The target was a fimbrial protein from Burkholderia pseudomallei: GATAFDISVSCDEYAGNVVTSFEHGPTANENGNLDVEDPNDGQSATGVQIQLVNGDVSPIKVGDLSTMKTVPVEASTPTPIPFFARYYATGKSGAGKVRTHVTFVIQML

The starting binder was a nanobody, numbered sequentially along its chain: DVQLQASGGGSVQAGGSLRLSCVASQNLSSINTVGWYRQVPGSQRERVALIFEDDISYAGSVEGRFTISRDNAKNSIYLQMNNLKPEDSAVYYCRAFKDTYYWGQGTQVTVSS

Computed backbone of the complex, before any changes:
Amino acid sequence: GATAFDISVSCDEYAGNVVTSFEHGPTANENGNLDVEDPNDGQSATGVQIQLVNGDVSPIKVGDLSTMKTVPVEASTPTPIPFFARYYATGKSGAGKVRTHVTFVIQML
Amino acid sequence: DVQLQASGGGSVQAGGSLRLSCVASQNLSSINTVGWYRQVPGSQRERVALIFEDDISYAGSVEGRFTISRDNAKNSIYLQMNNLKPEDSAVYYCRAFKDTYYWGQGTQVTVSS
């Protein structure tokens, strides 16, 4: 299955549109997904990546702003922006621990 | 533009049940993700339950007590809330995720001990 999480945005005086972007960092890969950390420690899952997905279930390619959604926000009103994280199989999967990370930036449009 | 109208809130004693309804202005069969959030005054709106494609996600605090469902023929989203607790008191908002993210108007749920 997939895990839902929210990034909540609250702007004091700004009302308008925002976009979340996930930055290409050490865990980001050529598929636009995130790699499992510590892949050779004997305890980590194998044959899988973590795919981020927008609230409407459209795929995210990490580092590619064109795959992100624009979200309207109101001033001084926290707005949760939902995302999903799901496993993306790259071959024969091996059970184990899954840990990954990514940096995000909120841009006011 | 998707418009959402939530209803079914009210007052109930702890242990009771309520069923929330949300009617959409557009055909729900074209919308992959729908759900419910709730807000206690002074706090952020928090996710309660989402339907996304063939999957459902519940917040841990409501799992086993709440059931989300959708009826595409009636353009409706439901939240069956059983074994209600005072901490479930909140304004409940339905939400749809299409080209952007849409909120319904809130419906108040009050659970007294």
């Amino acid at each position: 299955g997939a895990t839902a999480f929210d990034i909540s945005v609250s702007c004091d005086e700004y009302a308008g549109n925002v976009v979340t972007s996930f930055e290409h960092g050490p865990t980001a890969n050529e598929n636009g997904n995130l790699d499992v950390e510590d892949p050779n420690d004997g305890q980590s899952a194998t044959g899988v990546q973590i795919q981020l997905v927008n609230g409407d279930v459209s795929p995210i390619k990490v580092g590619d702003l064109s795959t992100m959604k624009t979200v309207p926000v109101e001033a001084s009103t926290p707005t949760p922006i939902p995302f999903f994280a799901r496993y993306y199989a790259t071959g024969k999967s091996g059970a184990g621990k899954v840990r990954t990370h990514v940096t995000f930036v909120i841009q006011m449009l | 533009d998707v418009q959402l109208q939530a209803s079914g809130g009210g007052s109930v004693q702890a242990g009771g049940s309520l069923r929330l309804s949300c009617v959409a202005s557009q055909n729900l069969s074209s919308i992959n993700t729908v759900g419910w959030y709730r807000q206690v005054p002074g706090s952020q709106r928090e996710r309660v339950a989402l339907i996304f494609e063939d999957d459902i996600s519940y917040a841990g605090s409501v799992e086993g007590r709440f059931t989300i469902s959708r009826d595409n023929a009636k353009n409706s989203i439901y939240l069956q809330m059983n074994n209600l607790k005072p901490e479930d008191s909140a304004v409940y908002y339905c939400r749809a995720f299409k080209d952007t993210y849409y909120w319904g108007q809130g419906t108040q749920v009050t659970v007294s001990s």

Nothing was measured in a lab, so every structure and outcome here was a computed prediction.

The sequence containing T33S was predicted to bind the target far more loosely than the starting design. In the binder's CDR1, Thr33 had made a hydrogen bond to the backbone of target Gly55. Serine kept the hydroxyl, yet the mutant could not be placed reliably on the target. Perhaps threonine's methyl group had helped seat the side chain.

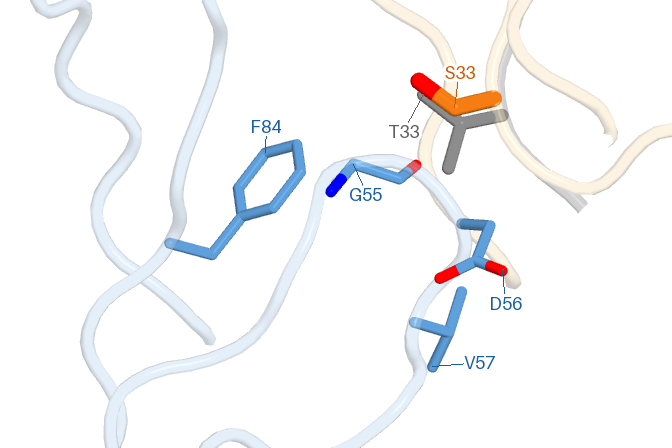
T33S is shown near target Gly55, Asp56, Val57 and Phe84, with the old side chain gray, the new one orange and target residues blue. Here and below, any dashes link polar atoms that lie close in one sampled model; only those that persist from model to model count as bonds in the text.

F52E, in CDR2, gave a binder expected to be much looser than its parent, the best design up to that point. Phe52 had rested against target Ala2 and Phe84, and with glutamate no dependable binding arrangement emerged. A charged group was probably a poor match for those nonpolar neighbours.

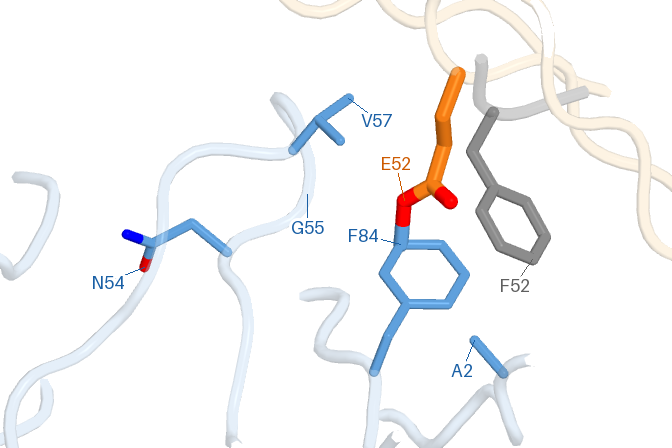
F52E is shown with target Ala2, Val57 and Phe84.

When R95W was introduced into the parent's CDR3, predicted binding was weakened. Arg95 had donated a hydrogen bond to the backbone of target Pro80. Tryptophan lay against target Pro82 instead, and binder Thr100 picked up target Pro72, but the added packing apparently could not replace the polar link.

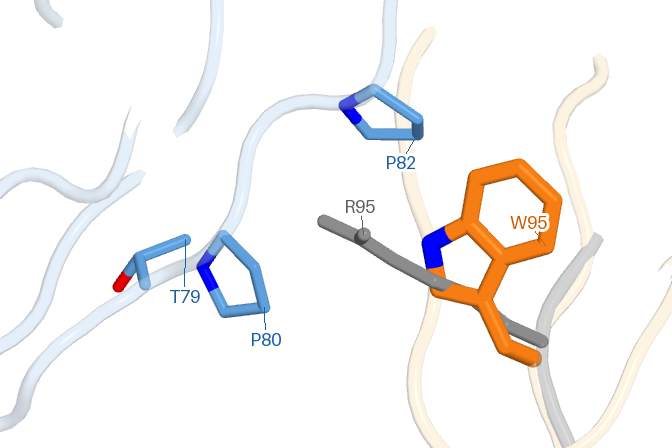
R95W appears beside target Thr79, Pro80 and Pro82.

Predicted affinity for K98A was improved, and this mutant became the parent. Lysine and alanine at this CDR3 position both only grazed target Asp56, so the contacts did not explain the gain.

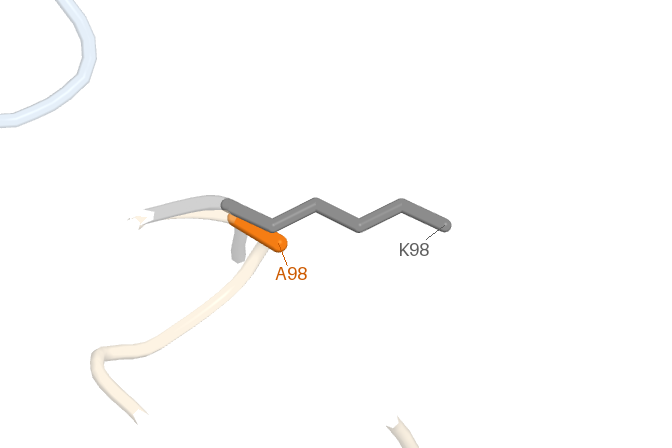
K98A is shown with no target residue near enough to draw.

For T33R, the computed verdict was strongly detrimental. The parent's Thr33 had both nestled against target Gly55 and bonded to its backbone, whereas the arginine mutant had no trustworthy placement. A long, charged side chain was probably hard to fit so close to the target's main chain.

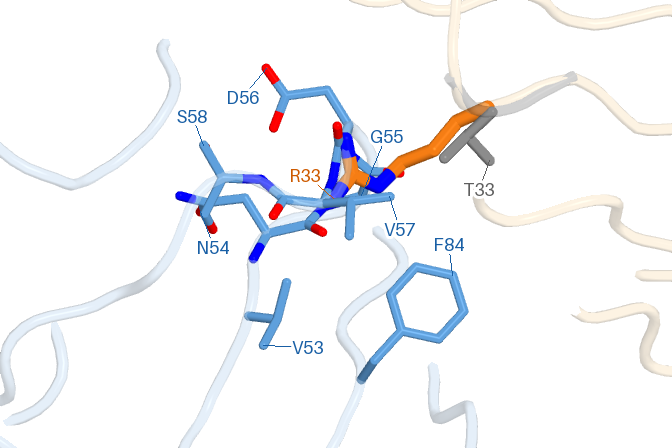
T33R is laid onto the earlier design's pose, near target Asn54, Gly55, Asp56 and Phe84.

The sequence carrying F52L was modelled as binding much more loosely. Leucine kept target Phe84 but exchanged target Ala2 for Val57. Elsewhere, binder Arg45, Phe97 and Thr100 lost their respective contacts with target Pro80, Asp56 and Thr70. Being hydrophobic was apparently not enough at position 52, where shape may have affected how the whole binder sat.

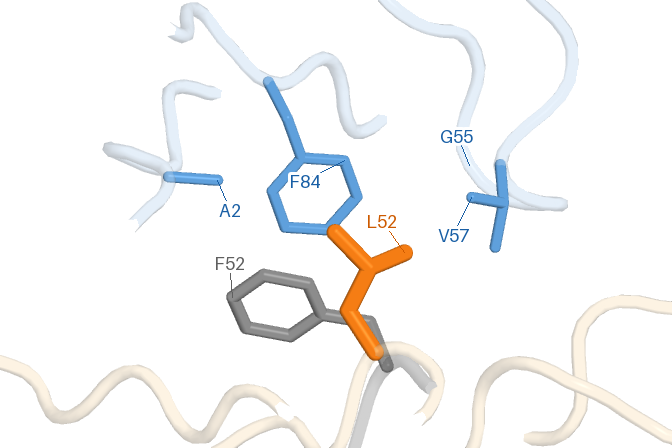
F52L is drawn with target Ala2, Gly55, Val57 and Phe84.

Y101Q, in CDR3, was predicted to leave the binder looser than the parent. Tyr101 had hydrogen-bonded to the backbone of target Gly55 while touching target Gly55, Lys69, Val71 and Pro82. Glutamine kept Val71 and turned to target Pro72, bonding to its backbone. That new bond seemed a poor trade for a ring spanning Gly55 and Pro82.

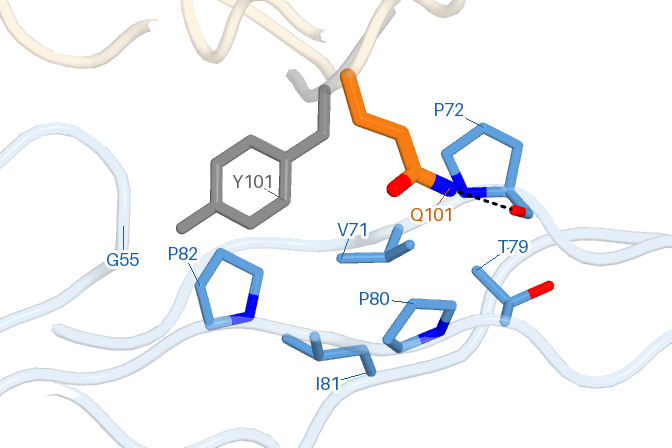
Y101Q appears with target Gly55, Val71, Pro72 and Pro82.

When Y101K was put into the parent, modelled binding was greatly weakened. Lysine held none of tyrosine's contacts and found no lasting partner. Binder Tyr37 gained packing against target Asp6, but binder Gln44 lost its bond to target Ser8, and binder Arg45 and Arg95 both let go of target Pro80. A flexible, charged chain probably could not stand in for a broad ring on this largely nonpolar patch.

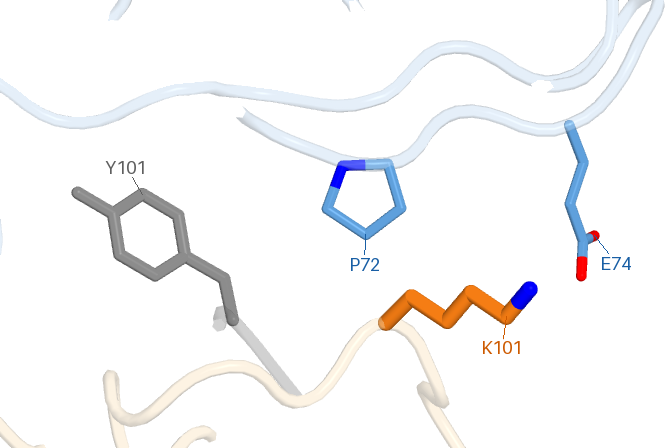
Y101K is shown near target Pro72 and Glu74, with the old binder laid onto the new pose.

Computed affinity for E53D was essentially unaltered, and the parent kept its glutamate. Both acidic side chains leaned on target Val57 from CDR2, suggesting that this contact could tolerate one less methylene.

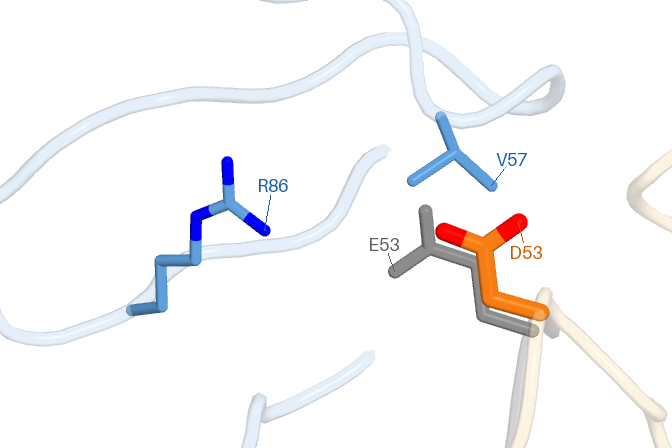
E53D is drawn beside target Val57 and Arg86.

The prediction judged Y101F detrimental. Without the hydroxyl, the ring lost target Gly55 and Lys69 and lay against target Val71, Ile81 and Pro82. Binder Arg45, Phe97 and Thr100 also came away from target Pro80, Asp56 and Thr70, respectively. An aromatic ring alone seemed insufficient, possibly because it no longer reached Gly55.

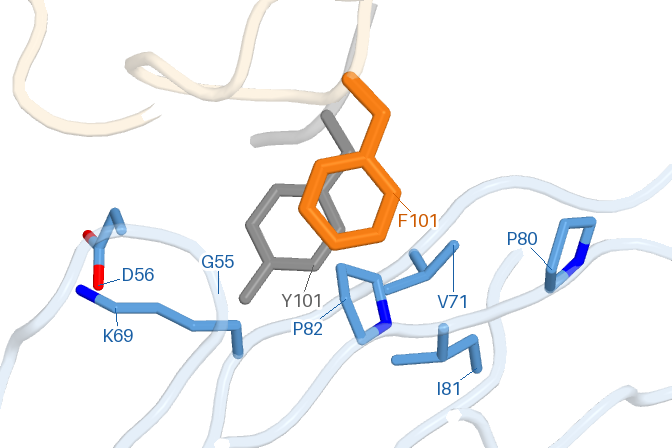
Y101F appears with target Gly55, Lys69, Val71, Ile81 and Pro82.

The sequence containing Y101W was predicted to bind more tightly, and it became the parent, with K98A retained. Tryptophan gave up tyrosine's hydrogen bond and its contacts with target Lys69 and Val71, but covered target Gly55, Pro82 and now Phe84. Binder Thr33 also gained target Phe84, and binder Phe52 gained target Val53 and Val57, although binder Arg45 lost target Pro80 and binder Phe97 lost target Pro82. This suggested that reaching Gly55 with a broad ring mattered more than bonding to it.

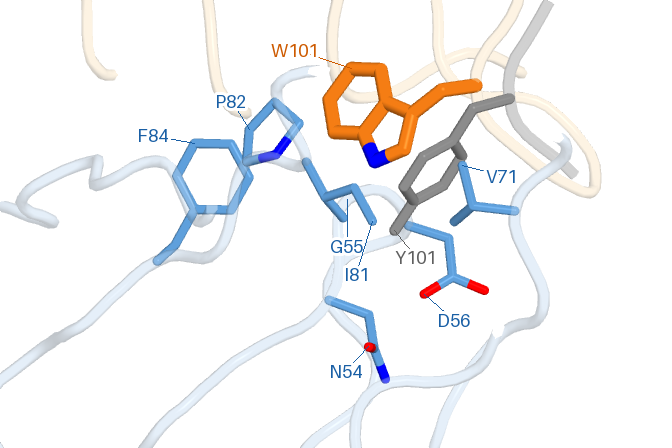
Y101W is shown among target Gly55, Val71, Pro82 and Phe84.

R95M gave a binder expected to be looser than this new parent. Arg95 had bonded to the backbone of target Pro80 and lain along Pro82, while methionine made no persistent contact. Binder Arg45 and Trp101 gained some packing, and binder Phe52 and Asp55 lost some. Both replacements at position 95 had now dropped the Pro80 bond, which pointed to the value of arginine's long reach to a backbone carbonyl.

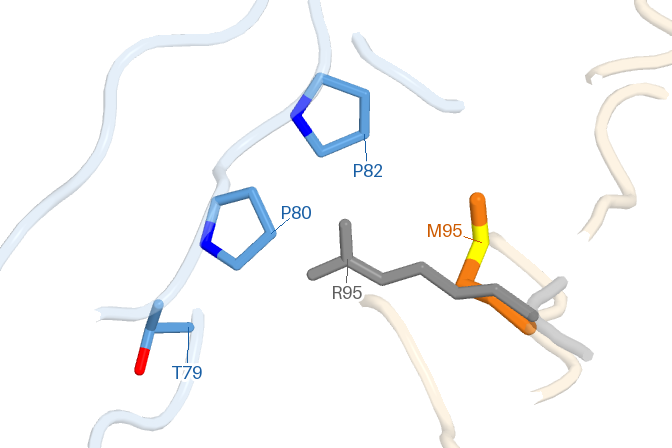
R95M is drawn with target Thr79, Pro80 and Pro82.

When F52G was introduced, computed binding was weakened. Phe52 had by now been touching target Ala2, Val53, Val57 and Phe84, and glycine merely brushed the last two. Binder Asn32, Leu50 and Asp55 found new contacts, but others went, including a salt bridge from binder Glu53 to target Arg86. Removing the side chain presumably left the hydrophobic patch poorly covered.

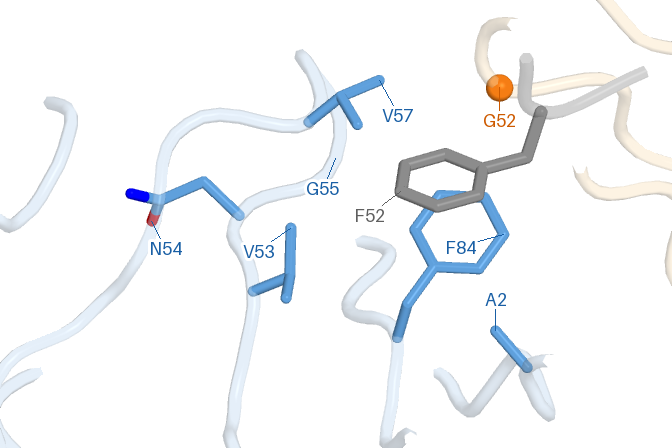
F52G appears with target Ala2, Val53, Val57 and Phe84.

Predicted affinity for F52I was about unchanged, so Phe52 stayed. Isoleucine held target Val57 and Phe84 without Ala2 or Val53, while binder Asn32 gained target Asp56 and binder Glu53 lost its salt bridge. Leucine had touched the same two residues and fared far worse, so those contacts did not explain the difference. Branching may have mattered, or the change of parent between the two mutants.

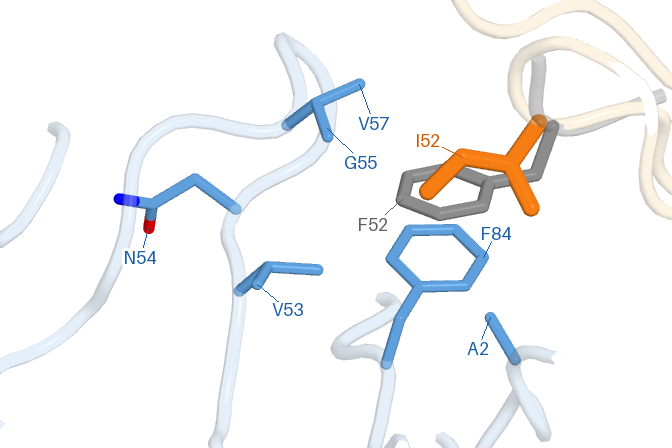
F52I is shown near target Ala2, Val53, Val57 and Phe84.

For S57I, the computed verdict was beneficial, and the mutation joined K98A and Y101W in the parent. The binder's Ser57, in CDR2, had had no stable partner. Isoleucine reached target Ala4 and Phe84, probably extending the hydrophobic cover around Phe84, and no other contact was lost.

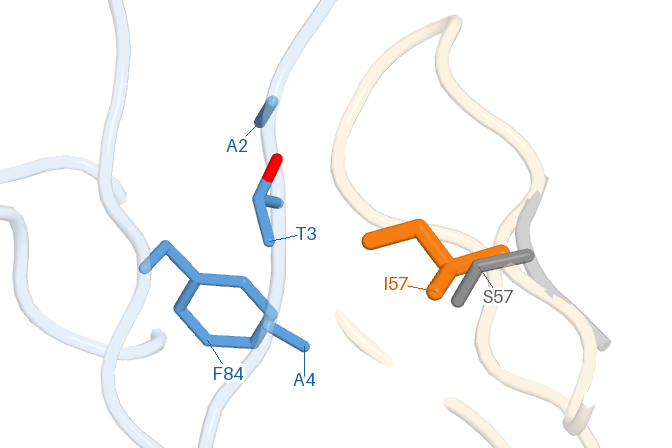
S57I is drawn beside target Ala2, Thr3, Ala4 and Phe84.

The sequence with E53D, made again in this parent, was predicted to bind about as tightly and was not kept. Aspartate still touched target Val57 but lacked glutamate's salt bridge to target Arg86, and binder Thr33 slipped off target Phe84. The salt bridge therefore seemed to contribute little.

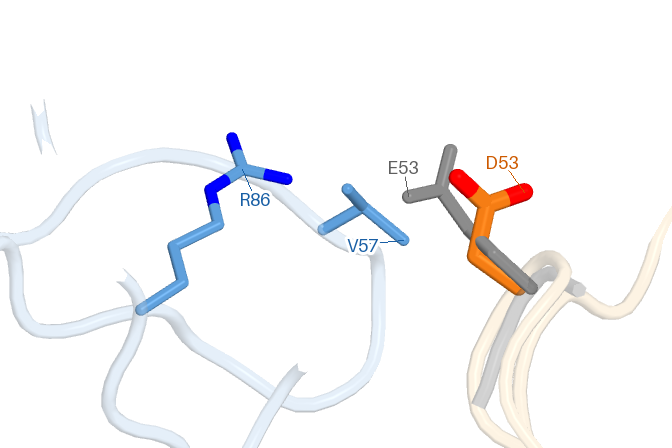
E53D appears with target Val57 and Arg86.

T33V left the binder looser than the parent in the prediction. Valine, nearly the same shape as threonine, kept the packing against target Gly55 and Phe84 but could not bond to the Gly55 backbone. Binder Arg95 also lost touch with target Pro82. Taken with the serine mutant, this suggested that position 33 needed both the hydroxyl and the compact, branched shape.

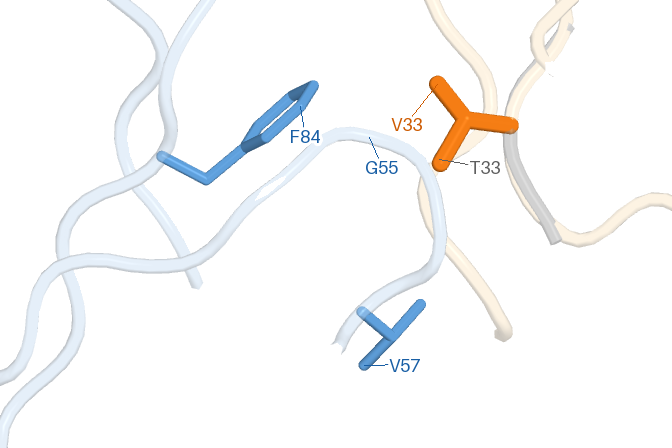
T33V is shown with target Gly55, Val57 and Phe84.

When W101F was introduced into the parent, predicted binding was sharply weakened. The smaller ring kept target Pro82 but traded target Gly55 and Phe84 for Val71 and Ile81. Binder Thr33 lost its packing against the same Gly55 and Phe84, and binder Phe97 replaced Arg95 against target Pro82. Once again, phenylalanine seemed too short to span the site.

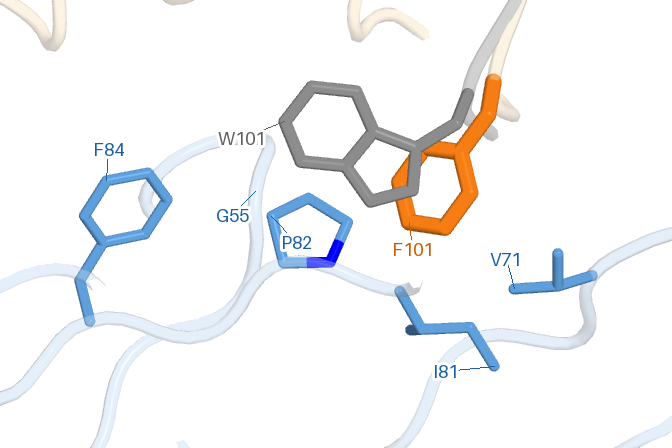
W101F is drawn with target Gly55, Val71, Ile81, Pro82 and Phe84.

Modelled affinity for F52W was severely compromised. Tryptophan kept all of phenylalanine's partners, added target Gly55 and Arg86, and bonded to the backbone of target Asn54, while binder Asn32 bonded to that of target Asp56. However, binder Thr33 lost its packing against target Gly55 and Phe84, as did binder Tyr37 against target Asp6. The bulkier ring may have won its contacts by displacing more useful ones.

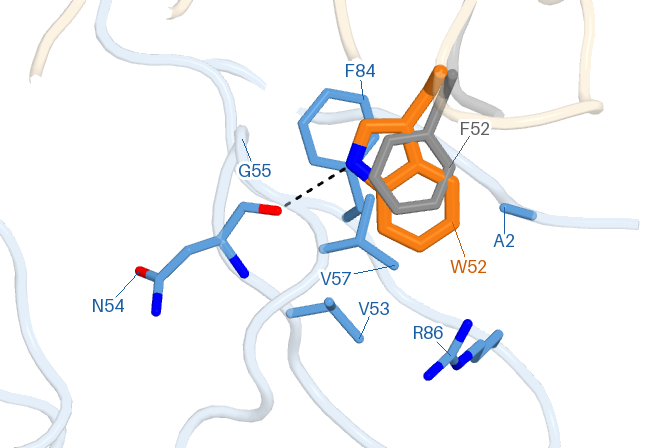
F52W appears among target Ala2, Asn54, Gly55, Phe84 and Arg86.

The best design overall carried S57I, K98A and Y101W, and was predicted to bind far better than the starting nanobody: DVQLQASGGGSVQAGGSLRLSCVASQNLSSINTVGWYRQVPGSQRERVALIFEDDIIYAGSVEGRFTISRDNAKNSIYLQMNNLKPEDSAVYYCRAFADTWYWGQGTQVTVSS

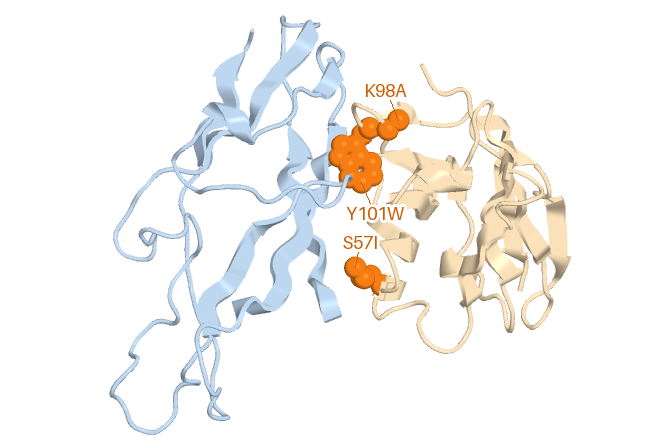
The whole final complex is shown with the target pale blue, the binder pale orange and the side chains changed by S57I, K98A and Y101W as orange spheres.

In the end, the predictions favored a binder that covered the nonpolar surface around target Phe84 and bonded to the target's backbone nearby. Binder Leu50, Phe52, Ile57 and Trp101 supplied the cover, while binder Thr33 and Arg95 made the bonds to target Gly55 and Pro80. The framework's Tyr37, Gln44, Arg47 and Trp103 together held target Ala4, Asp6, Ser8, Pro78 and Pro80, although no mutation tested them, or Leu50.

On the binder, the preferred side chains were a broad ring able to reach target Gly55 at position 101, ideally tryptophan, along with phenylalanine or isoleucine at 52, isoleucine at 57, threonine at 33 and arginine at 95. Alanine was favored over lysine at 98 for no evident reason, and either acid served at 53. The predictions argued against charge at 33, 52 or 101, against shrinking the ring at 101, against glycine, leucine or tryptophan at 52, and against giving up the backbone bonds made by 33 and 95, even in exchange for new packing.